The target is the bacterial quinol monooxygenase YgiN: MGRVVIACYAPRAGREEELHHLAREHVPRLRAEGLVTGREPIISVATDGTVVEVFEWVSEAAIAAAHESAAVRAMWDEFERVSTYVPIGSLTEAARLFSEFAPLPSVSATPPPGHE

The starting binder is a nanobody, numbered sequentially along its chain: QVQLQESGGGLVQPGGSLRLSCAASGFSFRLTEMGWFRQAPGKEREFVAASIVAIGYTNYADSVKGRFTISTDNAKNTVYLQMNSLNSGDTAVYYCAANFRLSRILTSPDNANYWGQGTQVTVSS

All structures and binding effects described here come from computation and have not been measured in the laboratory.

What happens with S to Q at position 28, in the binder's CDR1?

Result: The variant ranks lower. Glutamine keeps serine's contact with target W76 and its backbone hydrogen bond to H67, and reaches R73 and D77. Serine's other hydrogen bond to H67 disappears, and the new contacts apparently do not compensate.

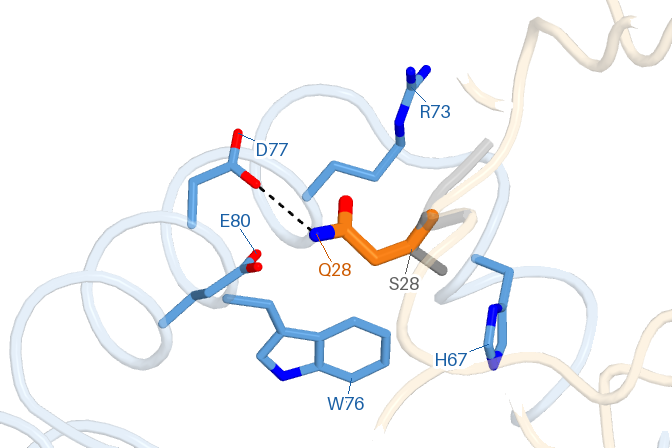
S to Q at position 28 beside target H67, R73, W76, D77 and E80, with the old side chain gray, the new one orange and target residues blue. Each close-up shows one of several predicted models, with close polar atoms joined by dashes; some don't hold up in repeat predictions, and the text doesn't count them.

How does R to K at position 30, also in CDR1, compare?

Result: The ranking is essentially unchanged. Both positive side chains lie against target E80 and form a salt bridge with it, so either seems to serve.

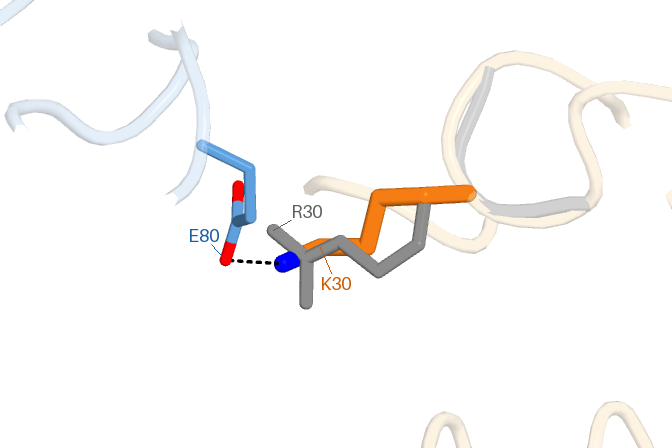
R to K at position 30, with target E80.

What does F to L at position 100 do in CDR3?

Result: The calculation has no clear preference. Leucine still covers target A64 and H67 but gives up phenylalanine's contact with E68 and backbone hydrogen bond to H67. Hydrogen bonding to H67 also shifts from binder S28 to L31. An aromatic ring appears optional here.

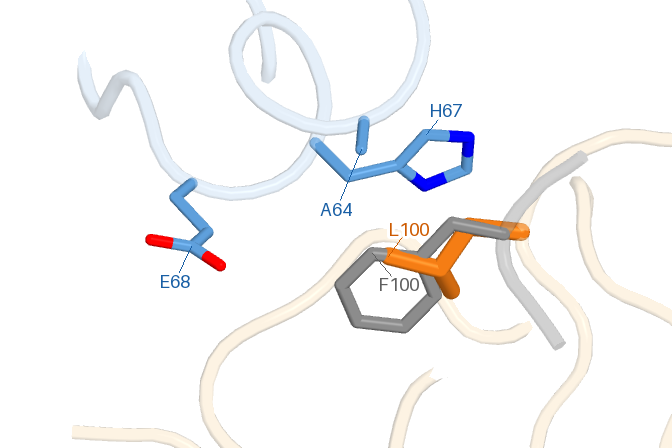
F to L at position 100, with target A64, H67 and E68.

And F to P at position 100?

Result: The modelled interface deteriorates. Proline retains the contact and backbone hydrogen bond with target H67 but loses A64 and E68. Since leucine lost E68 without penalty, the likelier causes are the missing A64 contact or proline's constraint on the loop.

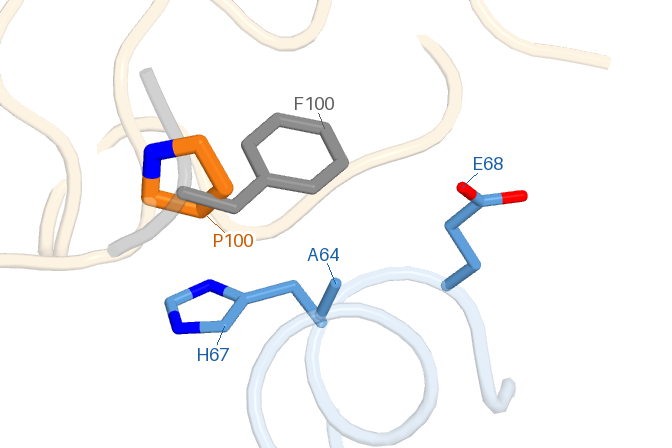
F to P at position 100, with target A64, H67 and E68.

What follows from L to A at position 31, in CDR1?

Result: The edit is strongly disfavored by the calculation. Leucine rests against the aromatic target residues W76 and Y85, whereas with alanine the nanobody has no reliably predicted placement. A methyl group is probably too small to fill this hydrophobic site.

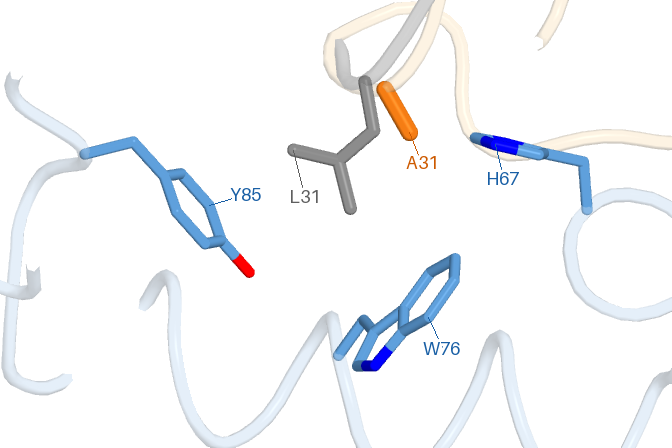
L to A at position 31, with the variant laid onto the earlier design's pose beside target H67, W76 and Y85.

Does G to A at position 26, in CDR1, make a difference?

Result: Predicted binding stays about level. Both residues only graze target H67, E68 and R73, so the added methyl has little to act on. The starting design remains the current lead.

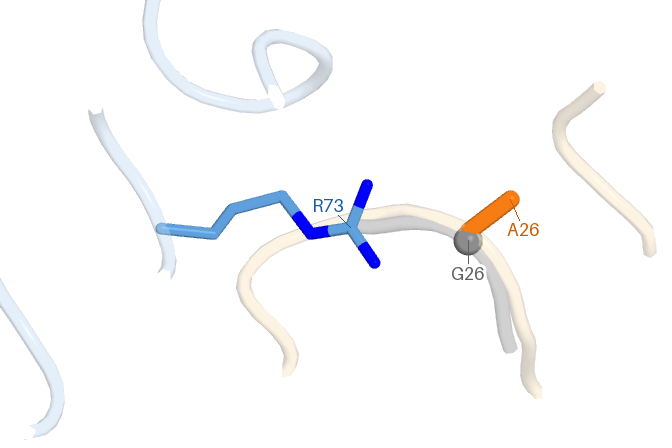
G to A at position 26, with target R73.

How does S to Y at position 28 fare?

Result: The edit is predicted to improve binding, and this variant becomes the current lead. Tyrosine spreads across target R73, W76, D77 and E80, hydrogen bonding to D77 and to the backbone of W76 and D77. A backbone hydrogen bond to H67 remains. A broad ring with a polar tip seems well suited to this helix face. Binder F27 and L31 also gain contacts with target H67, while binder F100 and Y114 loosen their hold on target E68.

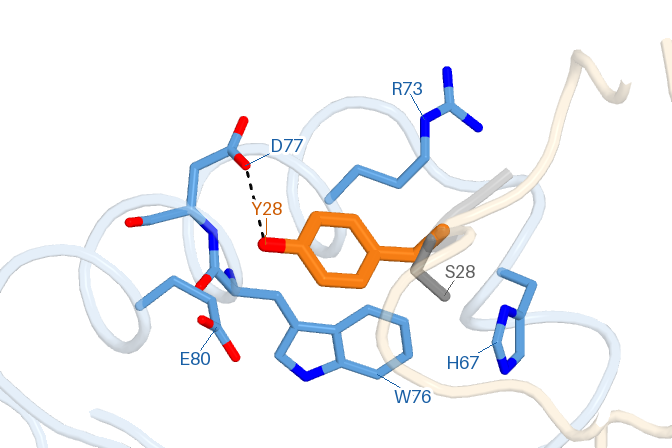
S to Y at position 28, with target H67, R73, W76, D77 and E80.

What about R to S at position 104, in CDR3?

Result: The variant ranks alongside the current lead. Arginine's salt bridge to target E60 vanishes, and serine finds no lasting partner. The bridge may be worth little because exposed charges are already well solvated by water.

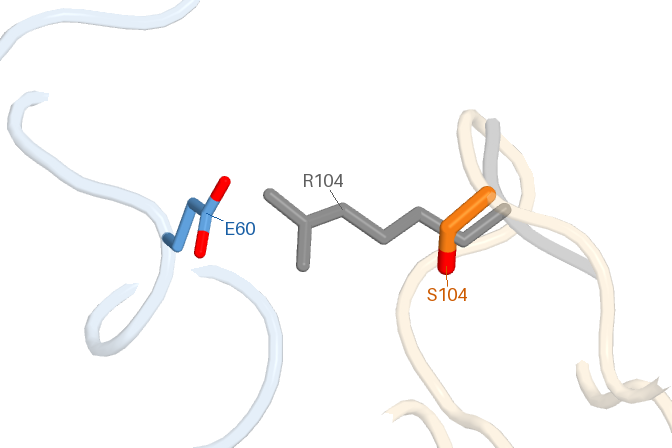
R to S at position 104, with target E60.

What is the effect of Y to H at position 28?

Result: The modelled interface deteriorates sharply. Histidine still meets target H67, R73 and W76 and hydrogen bonds to E80, but tyrosine's bonds to D77 and the helix backbone are gone. The smaller ring probably cannot span the same surface.

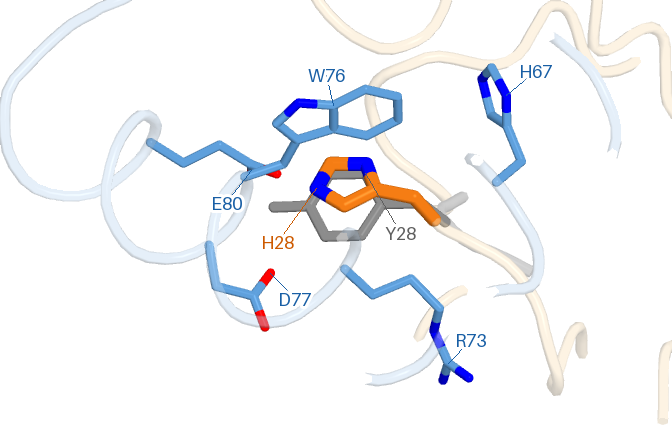
Y to H at position 28, with target H67, R73, W76, D77 and E80.

Where does R to N at position 101, in CDR3, leave the design?

Result: It is favored by the calculation and becomes the current lead, carrying Y28 forward. Arginine formed a salt bridge with target E60 but sat near the positive target R3. Neutral asparagine hydrogen bonds to E60 and nestles against I63, plausibly keeping the useful partner without that repulsion. Other changes complicate this reading: binder I55 now meets target Y85, and binder R104 is now close to target R3.

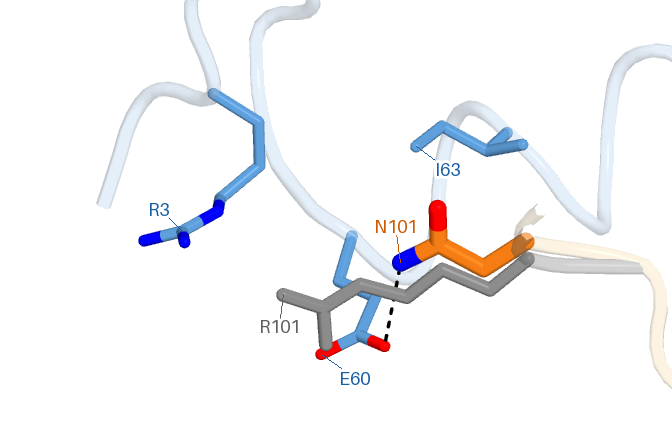
R to N at position 101, with target R3, E60 and I63.

How is F to M at position 27, in CDR1, received?

Result: The ranking hardly moves. Methionine leans on target H67 as phenylalanine does, suggesting that a large, flexible hydrophobic side chain can stand in for the ring.

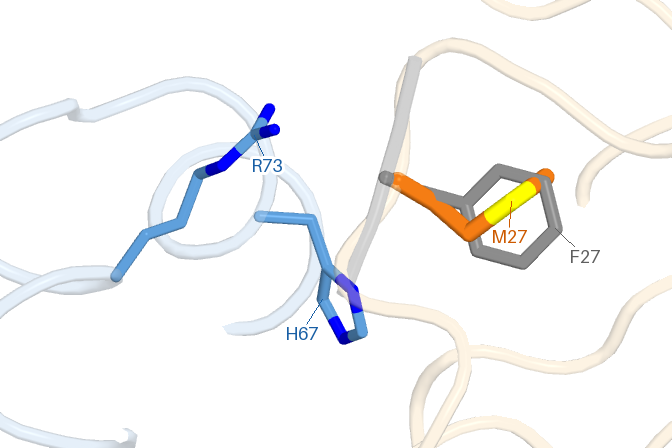
F to M at position 27, with target H67 and R73.

What comes of L to Y at position 31?

Result: The edit is predicted to impair binding severely. Tyrosine still touches target W76 and Y85 and adds a hydrogen bond to E80, but the nanobody shifts. Leucine's backbone hydrogen bond to target H67 is lost, as is binder I55's contact with target Y85. Taken with alanine, this suggests a site that needs filling but has limited room.

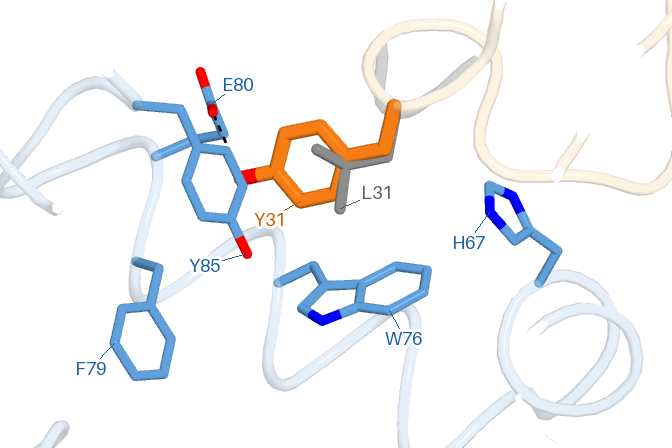
L to Y at position 31, with target H67, W76, F79, E80 and Y85.

Does Y to N at position 114, in CDR3, matter?

Result: The calculation treats it as roughly neutral. In the current lead, tyrosine only brushes target E68, and asparagine makes no persistent contact, so little is given up.

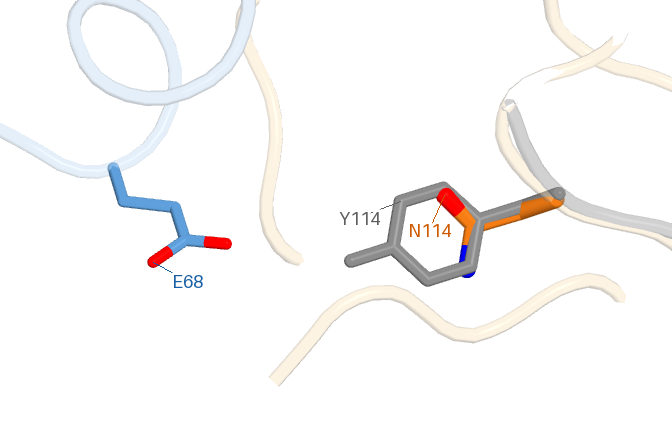
Y to N at position 114, with target E68.

What does Y to Q at position 28 bring?

Result: The variant ranks far lower. Glutamine touches target W76 and hydrogen bonds to D77 and E80, but loses R73 and the bonds involving H67 and the backbone of W76 and D77. Binder I55 also leaves target Y85. Bonds to the acidic side chains seem a poor substitute for tyrosine's overall fit.

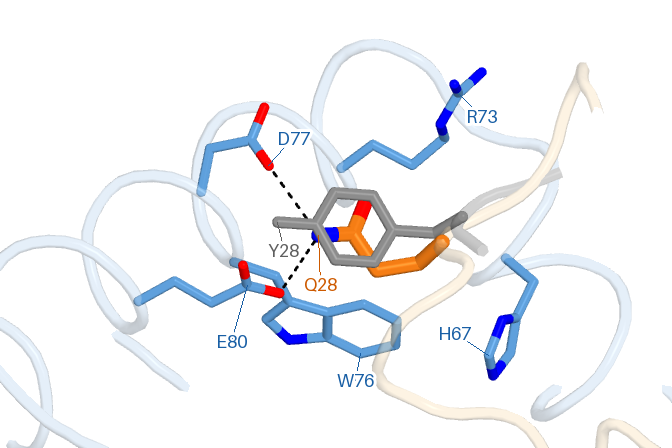
Y to Q at position 28, with target H67, R73, W76, D77 and E80.

How does N to S at position 101 play out?

Result: It is disfavored by the calculation. Serine scarcely reaches target E60, losing asparagine's hydrogen bond there and its contact with I63. Binder I55 meanwhile trades target Y85 for P87. Being neutral is apparently insufficient without the length to engage the helix.

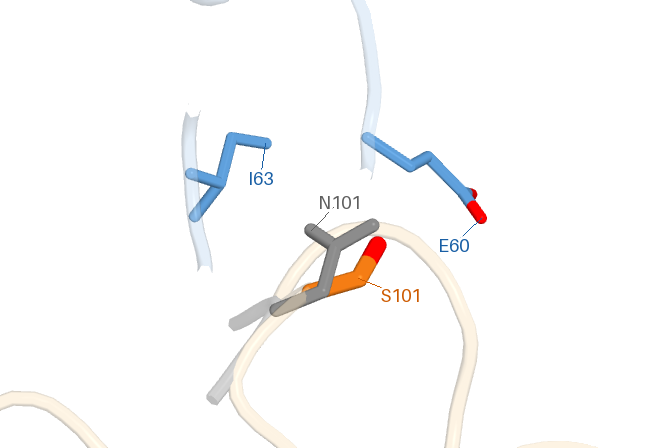
N to S at position 101, with target E60 and I63.

What happens with F to H at position 27?

Result: The modelled interface deteriorates markedly. Histidine keeps phenylalanine's contact with target H67, so the local contacts do not explain the drop, although binder I55 moves from target Y85 to P87. Since methionine was tolerated, hydrophobic character may be what matters, perhaps to support the loop's shape.

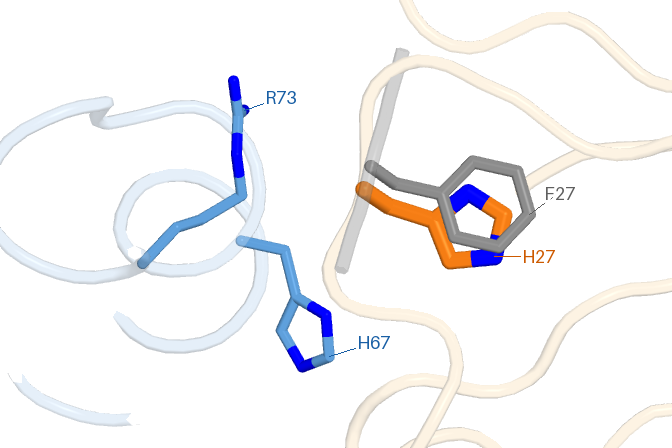
F to H at position 27, with target H67 and R73.

And F to S at position 27?

Result: This edit is predicted to impair binding substantially. Serine only skims target H67 and R73, where phenylalanine sat against H67, and binder A54 replaces I55 beside target Y85. This too fits a need for nonpolar bulk.

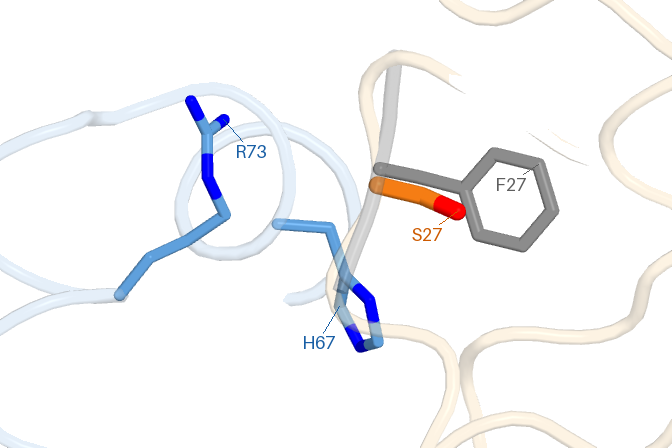
F to S at position 27, with target H67 and R73.

The best design overall combines S to Y at position 28 with R to N at position 101. It ranks far higher than the start, and its interface is predicted with confidence.

Its sequence is: QVQLQESGGGLVQPGGSLRLSCAASGFYFRLTEMGWFRQAPGKEREFVAASIVAIGYTNYADSVKGRFTISTDNAKNTVYLQMNSLNSGDTAVYYCAANFNLSRILTSPDNANYWGQGTQVTVSS

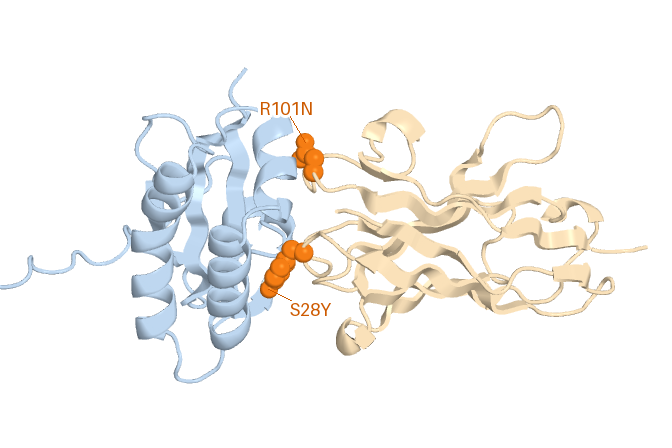
The whole final complex, with the target pale blue, the binder pale orange and the side chains that differ from the start as orange spheres.

For this target, the predictions favor an interface carried by binder positions 27, 28 and 31 in CDR1 and 100 and 101 in CDR3. In CDR1, they favor a large hydrophobic F or M at 27 beside target H67, tyrosine at 28 along target R73, W76 and D77, and a mid-sized leucine at 31 against target W76 and Y85. In CDR3, they favor F or L at 100 over target A64 and H67, and neutral asparagine at 101, reaching target E60 and I63.

Binder position 30 accepts either R or K opposite target E80, and positions 26, 104 and 114 tolerate the edits tried. The calculations argue against polar H or S at 27, replacing tyrosine with H or Q at 28, a much smaller or bulkier residue at 31, proline at 100, and either a short serine or an arginine near target R3 at 101.